# Fitting a helical minibinder to a chemoreceptor zinc-binding domain

How do you cover a surface that is part grease and part charge? This helical site mixes leucine, valine, proline and phenylalanine with glutamates, histidines and other polar residues. A binder has to shield the nonpolar parts from water without stranding polar groups that need a partner.

The target is a chemoreceptor zinc-binding domain-containing protein from a mine drainage metagenome, and the binder is a 79-residue minibinder. Nothing here is measured: both structures and outcomes are computed predictions.

Target sequence: MINKKLALHSVLKAKASHLKWLSYAQGMVDGIDCPLDSIPIQSTECEFGKWYYGEGREMLAELVLFHALEPPHEILHSLYKKIYELVQQRQMDEARKHMPGFLEVSRNLLETISFLEQEIDSFPPNH

Starting binder: MSKKEFKKKVRKAIYANYFLAYSNYLEENKNDLSPKKIKLLKKALRKLKKAMRNDVSDEEFEKLFDFLEEVFKEVKKED

This is the structural model for those sequences.
């Protein structure tokens, strides 16, 4: 039912997109000049989100692990919005205080994505 | 690893992921959340903590997962 090669490729690409988004978010808090268009506030606008609500859902909606990604990803963007607002108000020290929790949620999301990769990888060839 | 062991690891990862996400969300937003939403989030965290400590049946997992999705939907709603 699931095309294994296509699904794994898409998940790996989405994961890489999330890591890029995360790197830019960290850069913003560190005072590095980052293109804000690369760090969307809306969960549906980042490249991971576009994958999640697009081709990812089409391929993987039957998997519990796929659905388990949505609330943490939405919450991650909610946490990002708070950090973004503090940076815009030039409250950099306060923004930095929120970063450990933000990074922790992201790390667990990435771990869950890795389990999703393992589940897909366990499928027979020619899916 | 066996299919049973993998299934357990997947469930523990799901529990930890939700627990951490909801815990951070509650802490960051407690002054802005309605009492109803706070109560739902705290109930979710209590159930997740219990599930992380114990092996739950497939039926218990399905009920918990359904509940967690409902909590998420309710928390997203405008008041």
């Amino acid at each position: 039912m699931i095309n294994k090669k296509l699904a794994l490729h898409s998940v790996l690409k989405a994961k890489a997109s999330h890591l890029k988004w995360l790197s830019y978010a960290q850069g913003m808090v560190d005072g590095i000049d980052c293109p804000l268009d690369s760090i969307p506030i809306q969960s549906t606008e980042c490249e991971f989100g576009k994958w999640y609500y697009g081709e990812g859902r089409e391929m993987l909606a039957e998997l519990v692990l796929f659905h388990a990604l949505e609330p943490p990803h939405e919450i991650l963007h909610s946490l990002y919005k708070k950090i973004y607002e503090l940076v815009q108000q030039r409250q950099m020290d306060e923004a930095r205080k929120h970063m450990p929790g933000f990074l922790e949620v992201s790390r667990n999301l990435l771990e869950t994505i890795s389990f999703l990769e393992q589940e897909i990888d366990s499928f027979p060839p020619n899916h | 690893m066996s299919k049973k062991e993998f299934k357990k690891k997947v469930r523990k990862a799901i529990y930890a992921n939700y627990f951490l996400a909801y815990s951070n969300y509650l802490e960051e937003n407690k002054n802005d959340l309605s009492p109803k939403k706070i109560k739902l989030l705290k109930k979710a965290l209590r159930k997740l903590k219990k599930a992380m400590r114990n092996d739950v049946s497939d039926e218990e997992f399905e009920k918990l997962f359904d509940f967690l999705e409902e909590v998420f939907k309710e928390v997203k709603k405008e008041d």

Each candidate makes substitutions in the best binder so far, the incumbent, and is compared with it.

## N17A

N17, on the binder's first helix, lies against target P72 and hydrogen-bonds to target T112. Does alanine here improve binding?

No, predicted binding is on a par, and the incumbent stays. A17 only grazes the target's P72, N108 and T112. Perhaps the hydrogen bond earns little more than it costs to take the amide out of water.

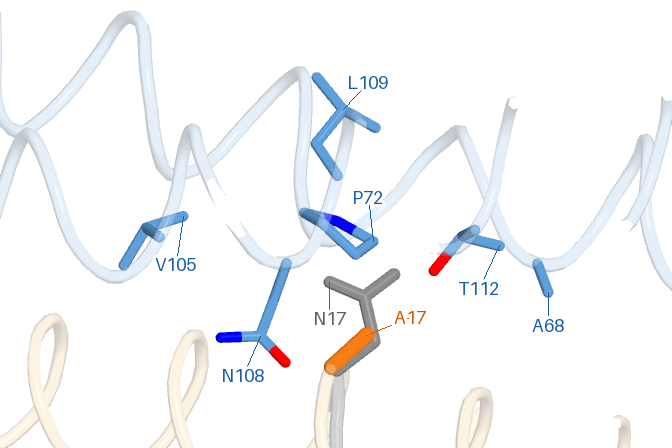
N17A, with the old side chain in gray, the new one in orange, and target residues including P72, N108 and T112 in blue. Dashes in these pictures mark polar contacts in a single prediction; the discussion ignores those that don't recur across predictions.

## I14V+F61Y

Binder I14 rests on target L65 and A68, while F61, on the binder's third helix, meets target V64. Does shortening the first and adding a hydroxyl to the second help, hurt or change nothing?

It hurts in the prediction, and the pair is dropped. The candidate has no reliable placement on the target. Either substitution could weaken a nonpolar contact, but their effects cannot be separated here.

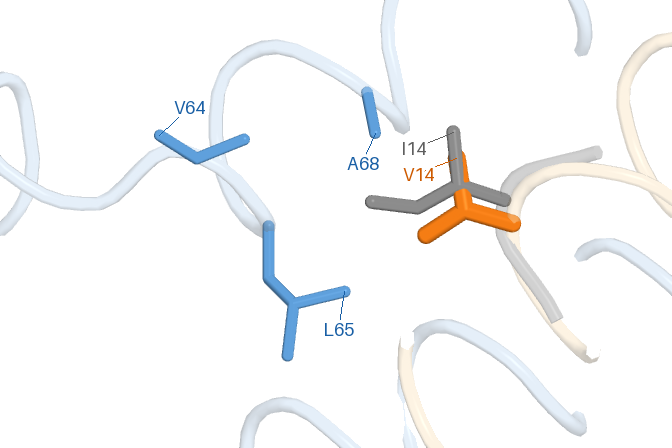
I14V beside target V64, L65 and A68.

## E28R

E28, late in the binder's first helix, touches target L79, K82 and H98, with a hydrogen bond to H98 and a backbone-mediated one to K82. Is an arginine version at least as good as the incumbent?

No, its predicted binding falls short, so E28 stays. The bound arrangement is uncertain, but a long, positive side chain plausibly sits poorly beside the target's lysine.

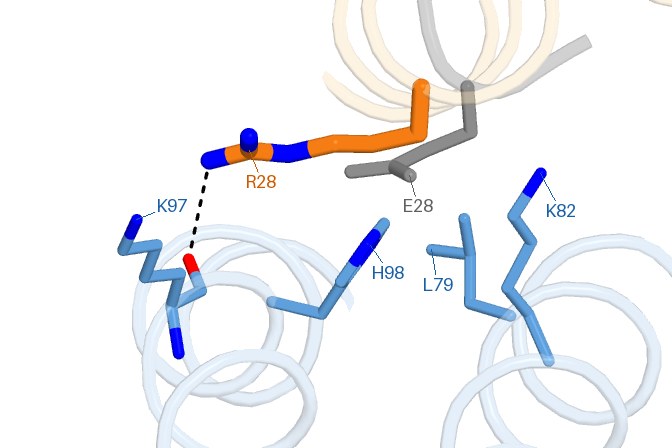
E28R among target L79, K82, K97 and H98.

## D32E+F61Y

Binder D32, on the first helix, just brushes target K82, and binder F61 contacts target V64. Do a longer acid and a tyrosine improve binding?

No, the computed result is about level, and neither is kept. With no dependable model of the complex, contacts cannot explain this. It hints that I14V was the costlier half of the earlier pair, although D32E could be masking a penalty from F61Y.

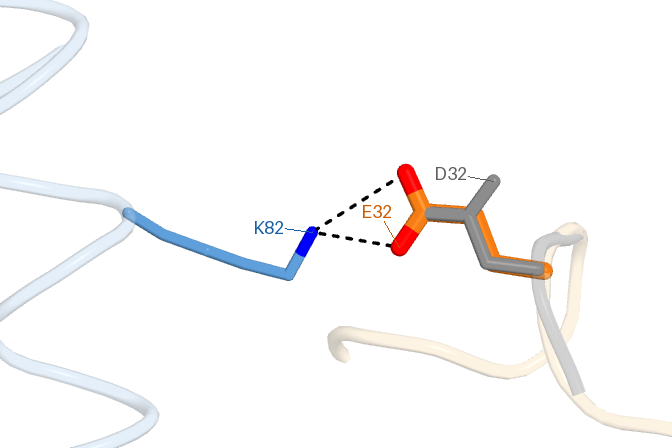
D32E next to target K82.

## Y18L+A21V

Midway along the binder's first helix, Y18 covers target A68 and P71, and A21 sits against target P72 and I75. Is trading the ring for leucine while enlarging the alanine to valine helpful, harmful or neutral?

Harmful, by prediction, and the incumbent stands. No trustworthy pose emerges. Valine branches close to the backbone and may crowd the place where the helices meet, but this pair does not isolate it.

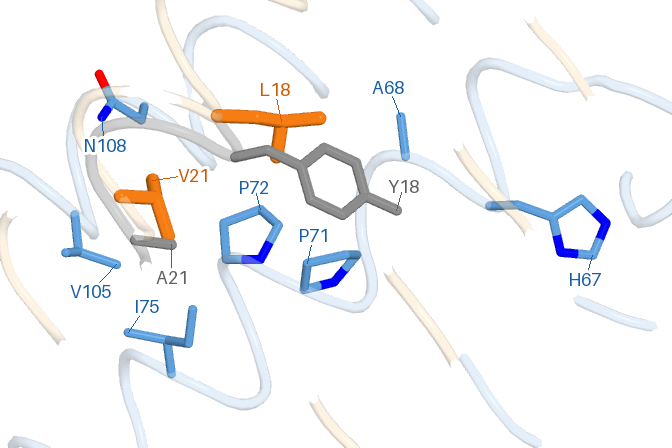
Y18L and A21V facing target A68, P71, P72 and I75.

## Y22L

Y22, also on the binder's first helix, leans on target I75. Does a leucine there match the incumbent?

No, it falls short in modelled binding and is set aside. Its position on the target is unresolved. Leucine is normally a reasonable partner for isoleucine, so the reach or flat face of tyrosine may matter more than greasiness alone.

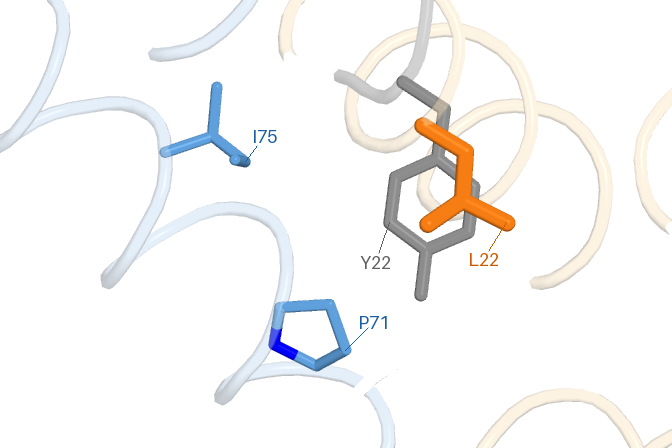
Y22L near target P71 and I75.

## N17D+F72Y

Binder N17 touches target P72 and hydrogen-bonds to T112, while F72, on the binder's third helix, lies over target P71 and E74. Is binding better with aspartate and tyrosine in their places?

No, predicted binding declines, and both are discarded. The candidate cannot be placed with confidence. Burying a charge at position 17 could be expensive, though the added hydroxyl at 72 may also contribute.

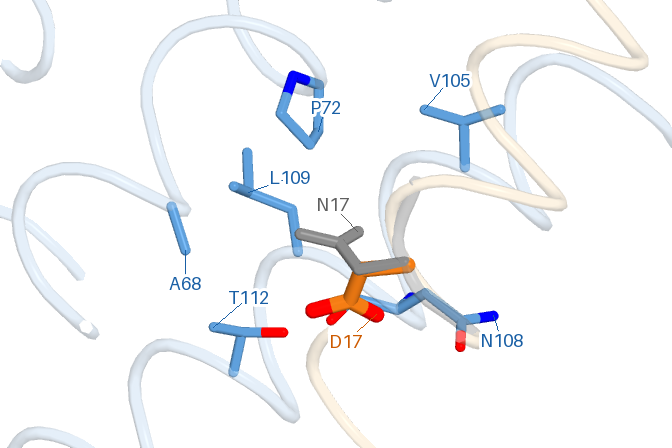
N17D, with the candidate laid onto the earlier design's pose, near target P72, N108 and T112.

## E69M

E69, on the binder's third helix, makes only glancing contact with target H67. Does methionine help, hurt or leave things as they are?

It helps, with a large predicted gain, and this candidate becomes the incumbent. M69 settles against target P71. Elsewhere, binder Y18 gains a hydrogen bond to the backbone of target A68 and a contact with target P72. Binder F72 reaches target I75, while binder L20 loses touch with target N108.

A flexible, nonpolar side chain probably suits the proline ring much better than a carboxylate does. Removing a negative charge near target E70 may help too.

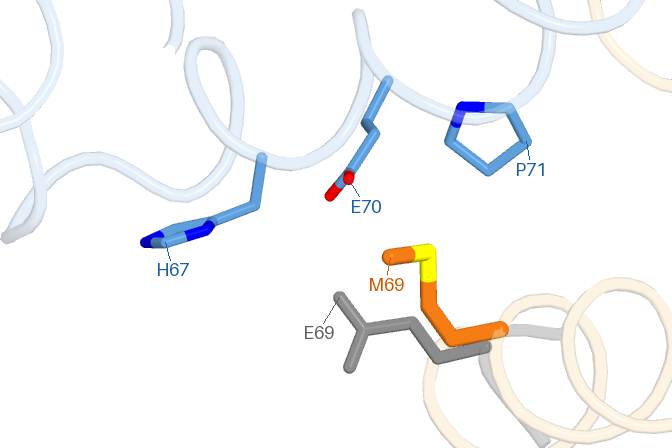
E69M alongside target H67, E70 and P71.

## L20N

L20, on the binder's first helix, now rests only on target E104. Does asparagine keep the design at least level with the incumbent?

Yes, and it surpasses it by a wide predicted margin, so L20N joins E69M. N20 keeps the contact and hydrogen-bonds to both E104 and N108 of the target. The likely lesson is that this polar patch rewards an amide that can pair with it, which leucine cannot do.

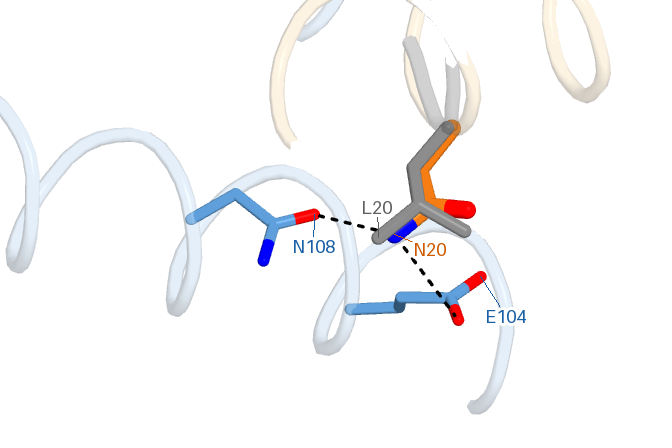
L20N opposite target E104 and N108.

## N24P

In the incumbent, binder N24 nestles against target L79, G101 and V105 and hydrogen-bonds to target E104. Does proline at this first-helix position improve binding?

No, computed binding drops sharply, and N24 is retained. P24 scarcely reaches target L79 and V105, and binder N20 loses its hydrogen bond to target N108. Proline lacks the backbone NH that a helix relies on, so a local distortion may explain why the damage spreads to the preceding turn.

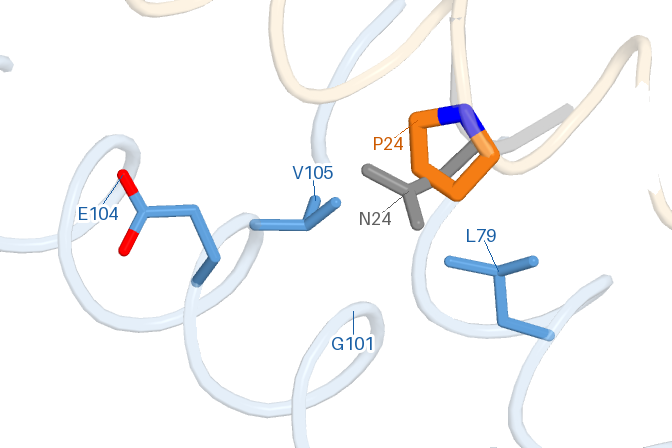
N24P with target L79, G101, E104 and V105.

## Y22R

Binder Y22 has target I75 as its partner. Is arginine in its place a help, a hindrance or neither?

A severe hindrance, according to the prediction, so the tyrosine remains. There is no credible pose to inspect. Since both a nonpolar leucine and a long, charged arginine do worse, the aromatic ring looks like the useful feature.

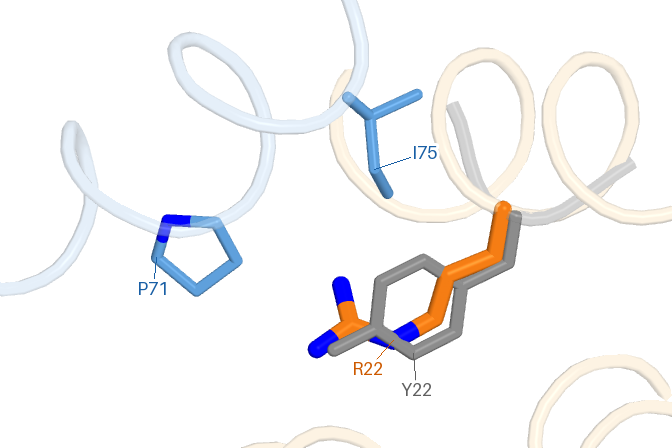
Y22R, with the candidate superimposed on the earlier design's pose, beside target P71 and I75.

## K76N

K76, on the binder's third helix, forms a salt bridge with target E74. Can an asparagine version hold its own against the incumbent?

No, it is predicted to fall short and is not kept. N76 makes no consistent contact with the target. Shorter and uncharged, it presumably lacks both the reach and the attraction that lysine offers the glutamate.

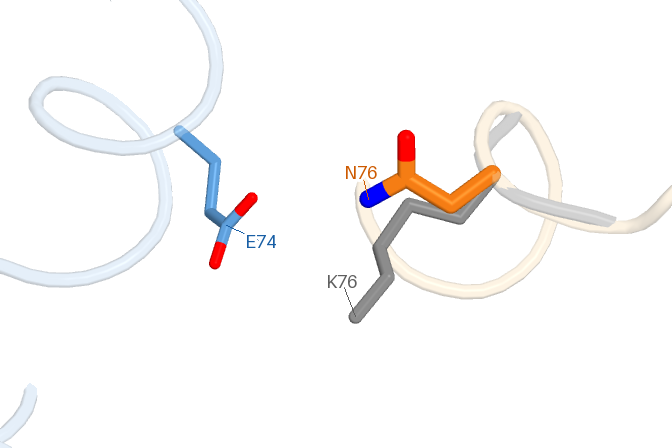
K76N and target E74.

## I14V+Y25E

On the binder's first helix, I14 contacts target L65, and Y25 lies across target I75 and S78. Do valine and glutamate improve binding?

No, modelled binding declines steeply, and the incumbent is unchanged. The complex is too uncertain to read contacts from. Putting a charge beside target I75 in place of a ring is a plausible cause, but I14V has now appeared in two losing pairs and may share the blame.

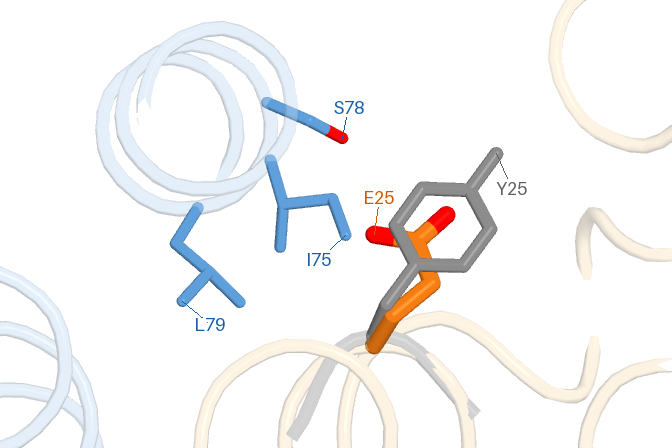
Y25E near target I75, S78 and L79.

## N29Q+M69I

Binder N29, on the first helix, skims target S78 and K82, while binder M69 presses on target P71. Do glutamine and isoleucine help, hurt or come out neutral?

Neutral in the prediction, so N29 and M69 stay. Q29 has only a faint contact with target S78, and I69 still covers target P71. This suggests that position 69 needs nonpolar bulk more than methionine specifically.

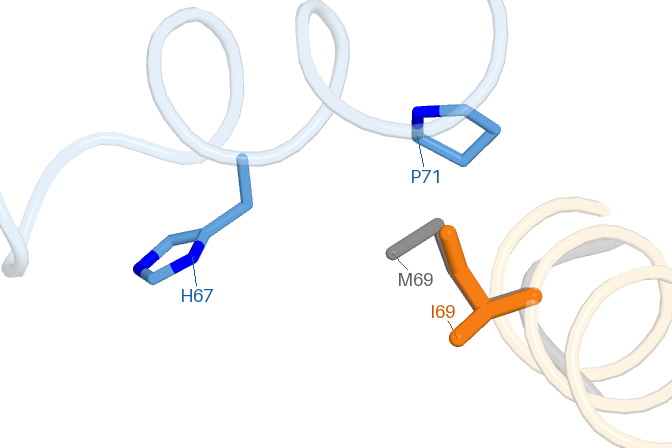
M69I beside target H67 and P71.

## V10A+N17A

V10, early in the binder's first helix, touches target L65 and F115. Binder N17 now meets target P72 and N108 and hydrogen-bonds to T112. With both trimmed to alanine, does the candidate at least equal the incumbent?

Yes, it is predicted to surpass it, and both substitutions are carried forward. A10 keeps the same partners, and A17 sits against target N108. New contacts form between binder F6 and target L65, binder N20 and target N108, and binder F61 and target V64. Binder N20 loses its hydrogen bond to target E104, and binder K76 its salt bridge to target E74.

Smaller side chains may let the helix seat more snugly. N17A alone was neutral in the starting design, so the gain could come from V10A, the combination or the changed background.

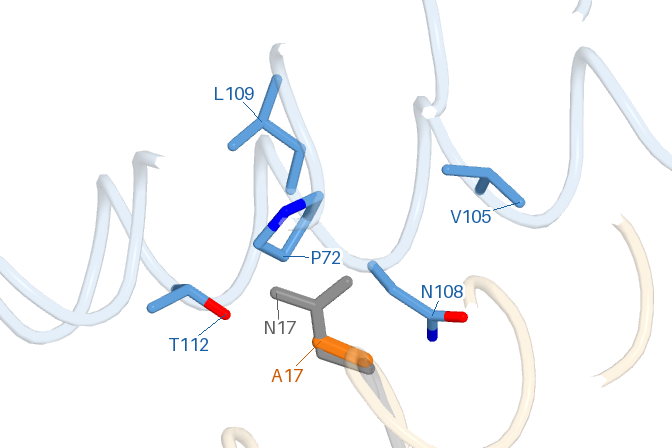
N17A amid target P72, V105, N108, L109 and T112.

## Y18D

Binder Y18 spans target A68, P71 and P72 and hydrogen-bonds to the backbone of A68. Does aspartate improve binding?

No, expected binding is on a par, and Y18 stays. D18 hardly engages those three residues, while binder A17 picks up target P72. The contacts do not explain why losing the ring costs so little. The tolerance does cast suspicion on A21V in the earlier Y18L+A21V pair.

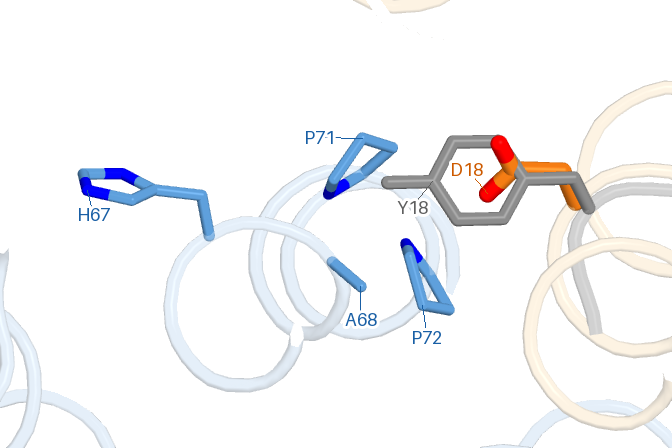
Y18D facing target H67, A68, P71 and P72.

## What this target wants from a binder

The best design is V10A+N17A+L20N+E69M. It is predicted to bind far better than the start, with a confidently modelled interface.

Final binder: MSKKEFKKKARKAIYAAYFNAYSNYLEENKNDLSPKKIKLLKKALRKLKKAMRNDVSDEEFEKLFDFLMEVFKEVKKED

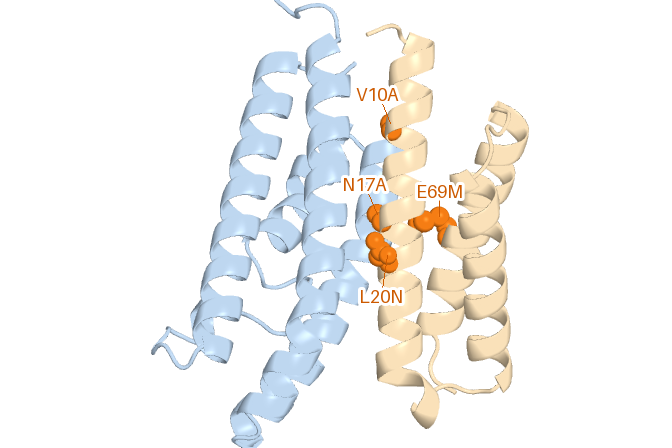
The final complex, with the target in pale blue, the binder in pale orange and the side chains that differ from the start as orange spheres.

The binder's first helix carries most of the interface, from F6 on target L65 and F115 to E28 on target L79 and H98. Its third helix adds F61, F65, M69 and F72 along the target's stretch from V64 to E74.

The predictions most clearly favor a nonpolar side chain at binder position 69, methionine or apparently isoleucine, against target P71, and a hydrogen-bonding asparagine at 20, facing target E104 and N108. They also favor alanines at binder positions 10 and 17 together, and keeping the binder's aromatic Y22 and acidic E28. Binder K76 beats asparagine, although its salt bridge is absent from the final model. Support for keeping binder I14, A21 and Y25 comes only from paired substitutions, and position 18 is more forgiving than its contacts suggest.

The predictions argue against proline at binder position 24, leucine or arginine at 22, charge reversal at 28 and, less certainly, acids at 17 and 25. Overall, they favor nonpolar cover over target P71 and I75, polar partners for the target's polar patches, and small side chains where the helices meet.